Side-chain swaps in a minibinder designed against a bacterial MEKHLA domain-containing protein

Target sequence: MKQYPSPENGYLHEHADLLISSYQRLTGKKLIDSRHVDIGKALFDADFVVVSHGTESDPIFNYGNKSALKSFELSWSEFVALPSRKSAKPLDRDERQDLLARVTAFGFIDDYRGLRISSTGRTFWIENATVWNLIDNNGAFRGQAAMFKP

Starting binder sequence: MSRRRREKVKFKEEEIKEIFGGNPDKIEVFRLALKAFNAPGEEAVKLIKEAQDKIEKYGIDPAEFIRLVRKYNGGHNRFFYYFLIALLNFTIF

Co-folded model of the target and the binder:
Amino acid sequence: MKQYPSPENGYLHEHADLLISSYQRLTGKKLIDSRHVDIGKALFDADFVVVSHGTESDPIFNYGNKSALKSFELSWSEFVALPSRKSAKPLDRDERQDLLARVTAFGFIDDYRGLRISSTGRTFWIENATVWNLIDNNGAFRGQAAMFKP
Amino acid sequence: MSRRRREKVKFKEEEIKEIFGGNPDKIEVFRLALKAFNAPGEEAVKLIKEAQDKIEKYGIDPAEFIRLVRKYNGGHNRFFYYFLIALLNFTIF
């Protein structure tokens, strides 16, 4: 997940498939219109933000589409080196507990609201964001993803 | 999307005790997690919050907890195992 999405790597097709299939399995909605031939490119070029991180204890972003890079004002290499906790204002304990409990119980939430911080220190609100668990074809937990409209 | 489509997971009390060497704190957390996995919607959320509180209160190390469950290797439901990983490795955007 460290290479920039490009035609040569199918726009990180395997990871894009993980994002899209987990979203559909958990929410019942399509993240990307089924008419797209190249789902990796479609996700990378989408007009909404998609980000993800892995399972490590202080997770670092491992994907951000073009809209995400624009919103956070980061290059790809900077984004995939950024701990996800540094992109957001910390929640208080009870808010964080409730959010994580709901994502664990349901596999997703779609009413997430949070304050984000770009690399230049600009804050922006996201509302009605979807946060979902990334579950591969074997049922293994691979991390979390979020989607929001900028 | 509150309803799970997977079969409920069951453990015998003797299995649970064996996994954790009789440790009452870990057994309590495991029972809560198992109950949460098998529970519908809002009941699961409540049970998960209780488990999270106990994990913090008892100072349970997530890696050790998961290792003990994995070591048992009783052919148990892999989805419950992945549920435990999500429960114990809280992440947020």

The site spanned a target helix running through Arg93 to Phe106, a strand surface including Val51, His53, Val131 and Gln144, and a loop around Gly139. In the 93-residue starting binder, helix 4 lay along the target helix, helix 6 met the loop, and the C-terminal tail reached the strands. All structures were predictions, and every binding outcome rests on their computed interfaces rather than on measurement. Each mutant was built on, and compared with, the best design so far, called the incumbent. Residues belong to the binder unless marked as the target's.

Gln52Tyr + Ile92Leu + Phe93Ile was predicted to bind more tightly than the starting design and became the incumbent. In helix 4, Tyr52 packed against target Gln97, Leu100 and Ala101, which glutamine had only grazed. In the tail, Leu92 kept target Leu99 and added Leu100. Ile93 occupied the same largely nonpolar strand pocket as phenylalanine, added target Ser52, and traded a backbone hydrogen bond to target Tyr112 for one to Gln144. Fuller nonpolar packing probably helped, although no swap was isolated.

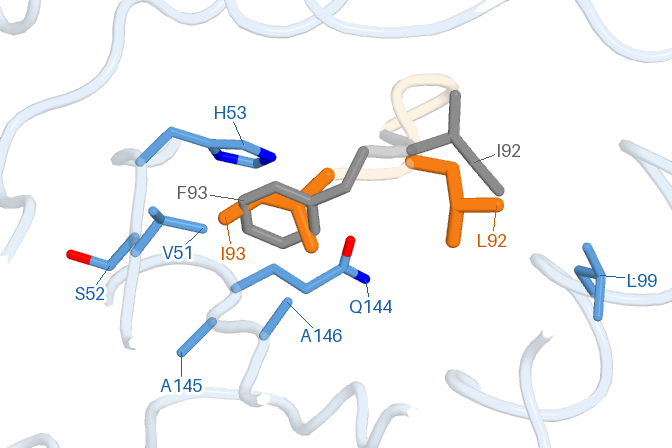
Phe93Ile and Ile92Leu near target Val51, His53, Leu99 and Gln144, with old side chains gray, new ones orange and target residues blue. Only one of the repeated predictions is pictured each time, with dashes for its possible hydrogen bonds; some don't hold up in repeat predictions, and the text doesn't count them.

Ile60Val improved predicted binding and was carried forward. Neither side chain at this loop position made steady contact with the target, so the contacts do not explain the gain.

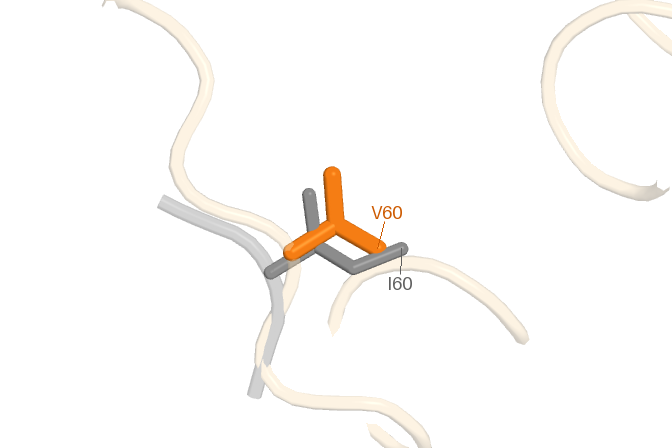
Ile60Val, with no target residue close enough to draw.

Glu42Arg scored below the incumbent and was discarded. Glu42, in helix 4, had formed a salt bridge with target Arg102, whereas arginine found no steady partner. Tyr52 also lost a hydrogen bond to the backbone of target Leu100, while Leu92 gained contact with target Tyr112. Replacing an attractive charge pair with two positive charges was the likely cost.

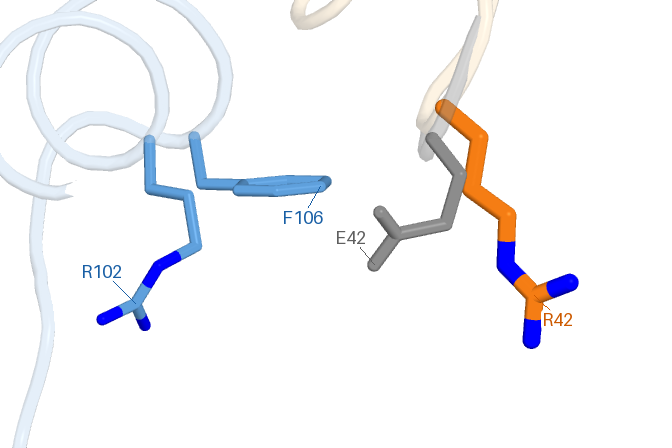
Glu42Arg beside target Arg102 and Phe106.

Ile85Gln + Thr91Ser was predicted to be advantageous, and both swaps were kept. In helix 6, Gln85 only brushed target Phe141, against which isoleucine had packed. In the tail, Ser91 gave up threonine's packing on target Pro59 but hydrogen-bonded to target His53 and, through the backbone, Gln144. Asn89 gained a hydrogen bond to the backbone of target Thr55, while Tyr52 lost its bond to target Leu100. The new polar contacts may have outweighed these losses.

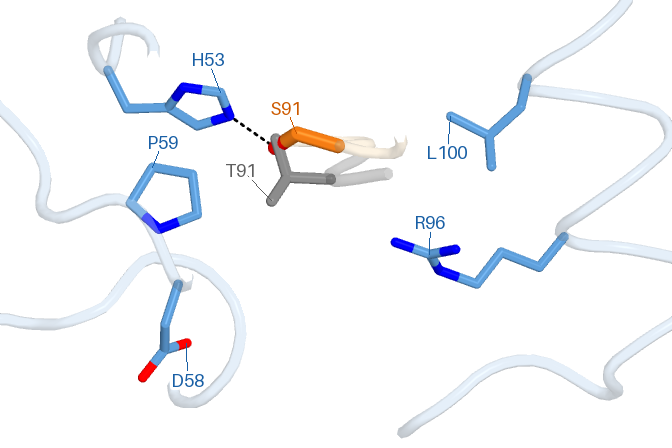
Thr91Ser near target His53, Pro59 and Leu100.

Tyr82Thr + Ala86Ile scored above the incumbent and replaced it. Both positions lay in helix 6. Tyr82 had made only glancing contact with the target loop, but the shorter threonine hydrogen-bonded to the backbone of target Gly139 and packed against Phe141. Ala86 had reached only target Phe141, while isoleucine also met Thr104 and Asn133. Leu92 added contact with target Arg96. Together the swaps appeared to fit the helix more closely to the loop.

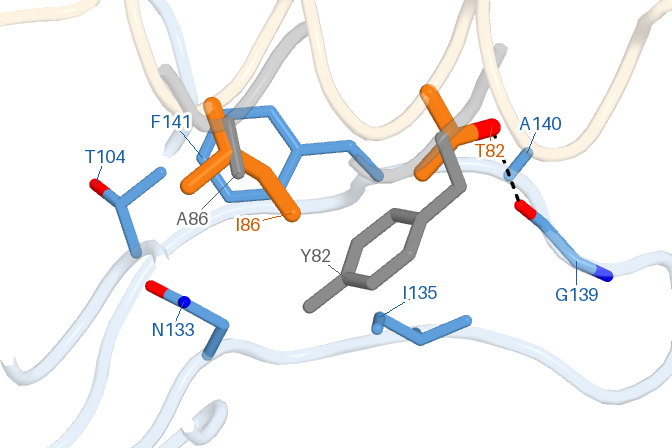
Tyr82Thr and Ala86Ile near target Thr104, Asn133, Gly139 and Phe141.

Asp53Gln + Glu64Lys left predicted binding essentially unchanged and was not kept. Gln53, in helix 4, lost aspartate's hydrogen bond to target Gln97, and Tyr52 stopped packing on that residue. Position 64, in helix 5, had no steady target contact with either charge. Elsewhere, Arg3 gained a hydrogen bond to the backbone of target Ala105.

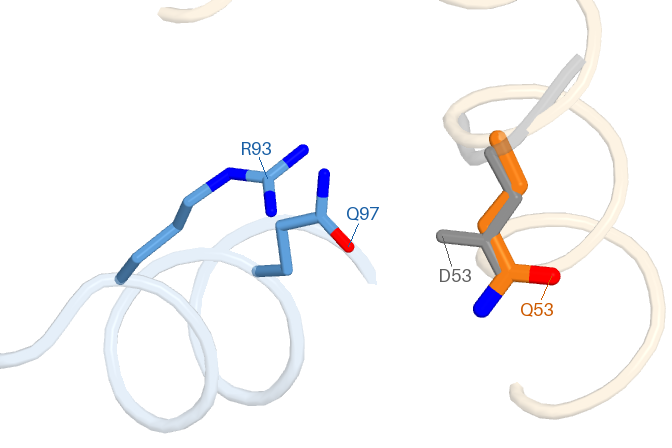
Asp53Gln beside target Arg93 and Gln97.

Ala39Leu + Leu87Ile was predicted to be severely damaging and was rejected. Ala39 lay in a loop without steady target contact, and Leu87, in helix 6, had packed against target Thr104. The mutant could not be placed on the target with confidence, so no new contacts could be assigned. A bulkier loop residue or a β-branched side chain in the helix might have disturbed the binder's own packing, but the cause remained unresolved.

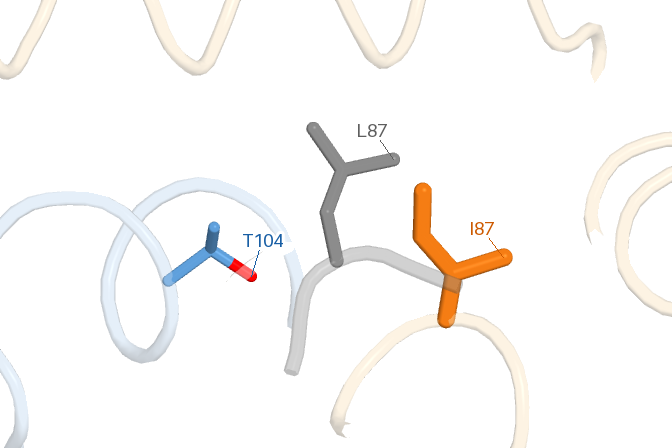
Leu87Ile with target Thr104.

Ser91Thr + Ile93Lys was predicted to bind more weakly, and the incumbent stood. Thr91 lost serine's hydrogen bonds to target His53 and Gln144. Lys93 left the strand pocket and merely grazed target Arg96, while Leu92 lost target Leu99 and Leu100. Phe90 exchanged its backbone bond to target Arg96 for packing on Leu100 and Gln144. Threonine had been compatible with pocket occupancy in earlier designs, so the cost of burying a charge was the likelier reason that the tail was displaced.

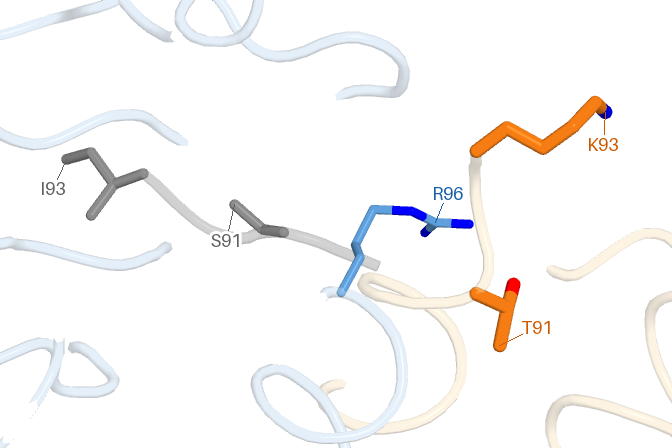
Ile93Lys and Ser91Thr near target Arg96, with the old binder laid onto the new pose.

Asp53Gln alone scored level with the incumbent and was not adopted. Again the hydrogen bond to target Gln97 disappeared, along with Tyr52's packing there. These contacts evidently contributed little, perhaps because water competes well for a polar partner such as glutamine.

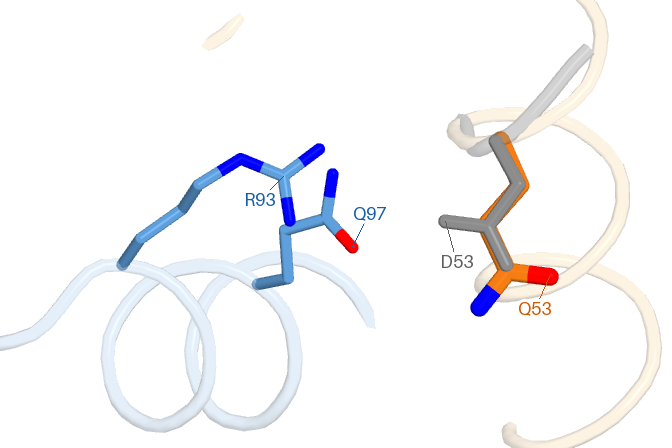
Asp53Gln with target Arg93 and Gln97.

With Ala44Met + Asn77Tyr, predicted binding was about the same, and neither swap was retained. Met44, in helix 4, packed against target Ala105, which alanine had scarcely reached. Loop position 77 had no steady target contact before or after, and Tyr52 recovered its hydrogen bond to the backbone of target Leu100. The added contacts brought no evident benefit.

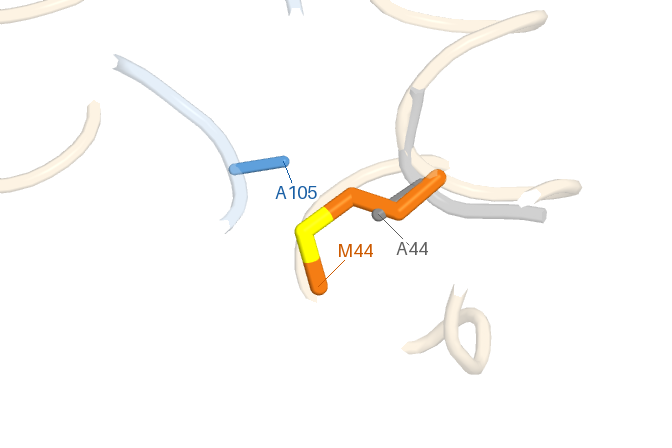
Ala44Met beside target Ala105.

Arg3Trp + Asp53Gln was predicted to be tolerated but did not displace the incumbent. Arg3, in helix 1, had lacked a steady partner. Tryptophan packed against target Leu26, Phe106 and Ile135, and both it and Arg4 hydrogen-bonded to the backbone of target Ala105. Gln53 again lost the bond to target Gln97. The indole suited this nonpolar patch chemically, yet the larger interface gave no net gain.

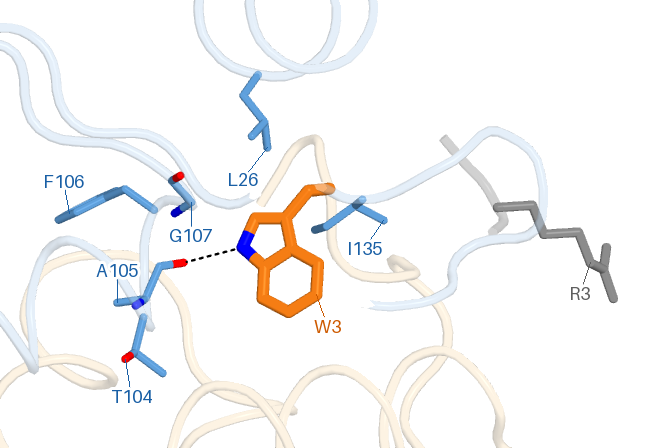
Arg3Trp near target Leu26, Ala105, Phe106 and Ile135, with the old binder laid onto the new pose.

Glu42Leu + Glu56Trp + Asn89Ile scored far below the incumbent and was discarded. Helix 4 lost its salt bridges to target Arg102 and Arg93: Leu42 only skimmed target Phe106, and Trp56 packed against target Arg93 instead. At the end of helix 6, Ile89 packed against target Thr55, Pro59 and Phe141 but could not supply asparagine's hydrogen bond to the Thr55 backbone. Leu92 also lost target Arg96. Nonpolar packing apparently failed to replace the polar interactions, although each swap's share was unknown.

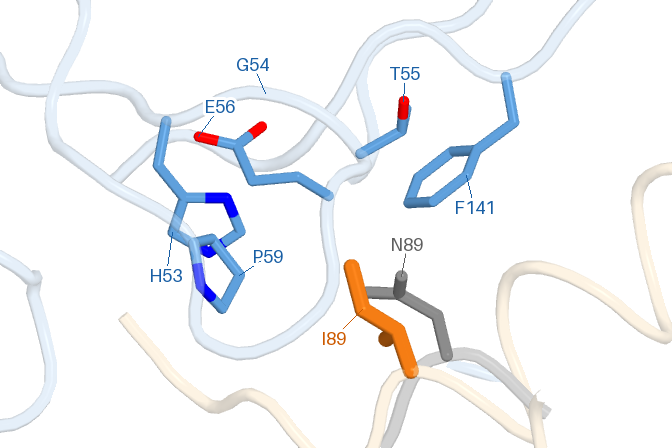
Asn89Ile near target Thr55, Pro59 and Phe141.

Ile48Thr + Phe90Met made no clear difference to predicted binding and was set aside. In helix 4, the smaller Thr48 retained target Ala101 and Thr104 but lost Ala105. Met90 preserved the tail's backbone hydrogen bond to target Arg96, an interaction that needs no aromatic ring. Leu92's loss of target Leu100 was also absorbed.

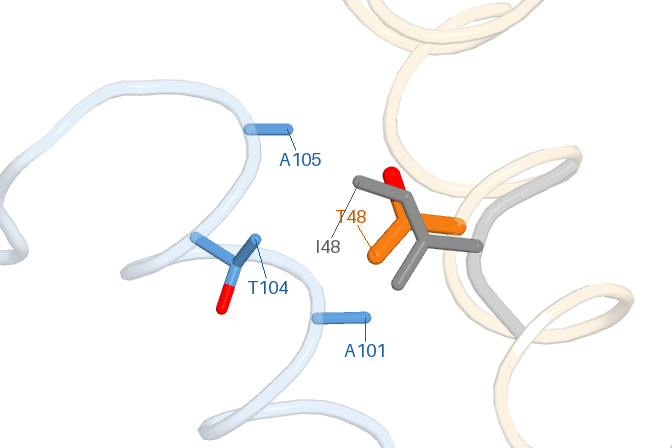
Ile48Thr beside target Ala101, Thr104 and Ala105.

Lys49Arg + Glu56Phe scored on a par with the incumbent, which was retained. In helix 4, Arg49 kept lysine's salt bridge to target Asp98, added one to Asp94 and hydrogen-bonded to Gln97, while Val45 picked up target Ala101. Phe56 forfeited the salt bridge to target Arg93. Gains and losses may have cancelled, or these charges may have mattered little. Either way, removing Glu56 was not always costly.

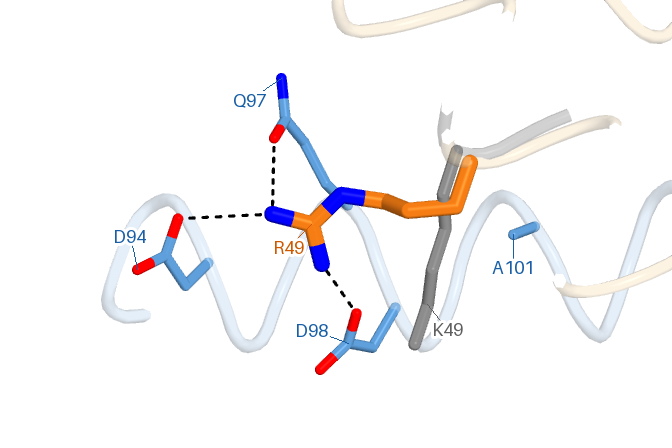
Lys49Arg near target Asp94, Gln97 and Asp98.

Lys49Leu + Ile93Arg was predicted to bind about as tightly as the incumbent and was not carried forward. Leu49 lost the salt bridge to target Asp98 and packed against Gln97 and Ala101. The binder shifted, and Arg93 lay outside the strand pocket, against target Pro59 and Leu100, with a backbone bond to target Arg96. Asp53, Leu87 and Phe90 lost contacts, but Phe90 now packed against target Leu100, Val103 and Phe141, which may have compensated. Like lysine, arginine stayed out of the pocket, yet this time there was no predicted penalty.

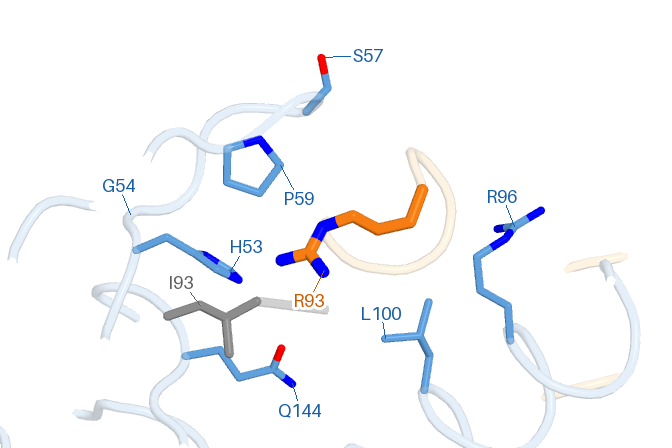
Ile93Arg near target Pro59, Arg96 and Leu100, with the old binder laid onto the new pose.

Ser2Leu had no appreciable effect on predicted binding and was dropped. This helix 1 position made no steady target contact as either residue, so the added nonpolar surface went unused.

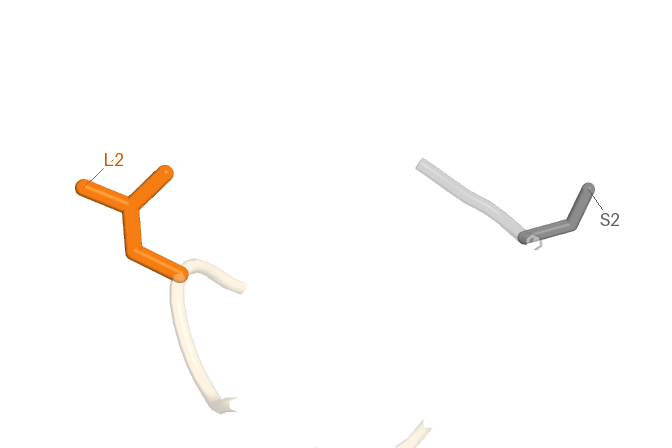
Ser2Leu, with the old binder laid onto the new pose and no target residue close enough to draw.

Arg3Trp alone scored much like the incumbent and was not kept. Unlike arginine, tryptophan packed against target Leu26 and Ile135, this time hydrogen-bonding to the backbone of target Thr104. Arg78 also gained contact with target Gly139. Thus the earlier neutral result was unlikely to reflect a benefit masked by Asp53Gln.

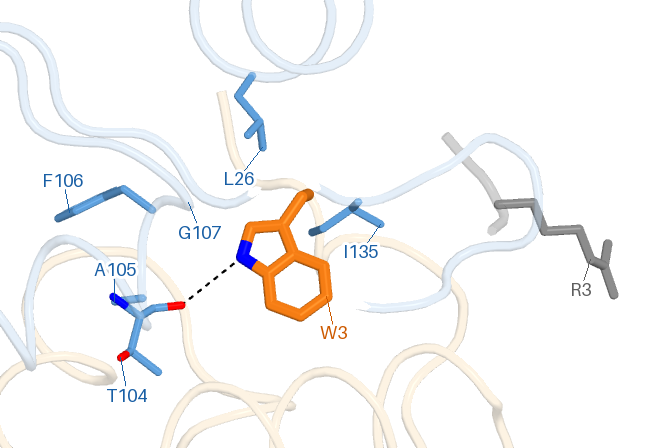
Arg3Trp near target Leu26, Thr104 and Ile135, with the old binder laid onto the new pose.

Arg78His + Leu87Phe was predicted to be tolerated, without gain, and the incumbent remained. In helix 6, both residues at position 78 only brushed target Asn138. Phe87 made less contact with target Thr104 than leucine had, and Leu92 lost target Arg96 and Leu100. Leucine was therefore not strictly required at position 87.

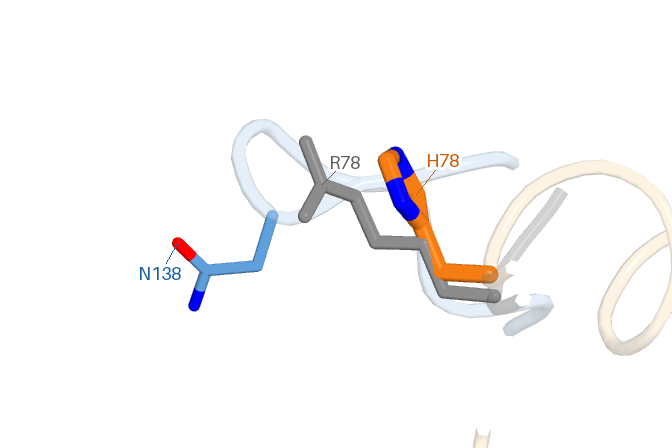
Arg78His beside target Asn138.

The best design overall was the incumbent established by Tyr82Thr + Ala86Ile, which also carried Gln52Tyr + Ile60Val + Ile85Gln + Thr91Ser + Ile92Leu + Phe93Ile. It scored far above the starting binder, and its interface was predicted with confidence.

Final binder sequence: MSRRRREKVKFKEEEIKEIFGGNPDKIEVFRLALKAFNAPGEEAVKLIKEAYDKIEKYGVDPAEFIRLVRKYNGGHNRFFYTFLQILLNFSLI

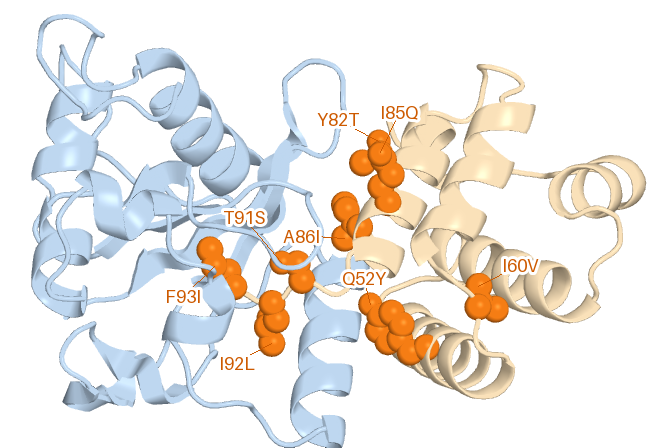
The final complex, with the target pale blue, the binder pale orange and side chains that differ from the start as orange spheres.

Against the target helix, the predictions favored an acid at position 42 facing target Arg102, the best-supported individual preference. The best design placed Val45, Ile48 and the aromatic Tyr52 along that helix, while positions 48, 49, 53 and 56 accepted substitutes in at least some combinations. At the target loop, a small hydrogen-bonding residue at 82 together with a larger aliphatic one at 86 was favored, with Asn89 bonding to the backbone of target Thr55. The preferred tail had serine at 91 for target His53 and Gln144, leucine at 92 for target Leu99 and Leu100, and a nonpolar side chain at 93 filling the strand pocket.

The predictions argued against a positive charge at 42, against making 42, 56 and 89 nonpolar together, and against combining Ala39Leu with Leu87Ile. Basic residues at 93 left the pocket empty, and those mutants were at best neutral. Added bulk at peripheral positions 2, 3, 44 and 77 brought no predicted gain, even where it created new contacts.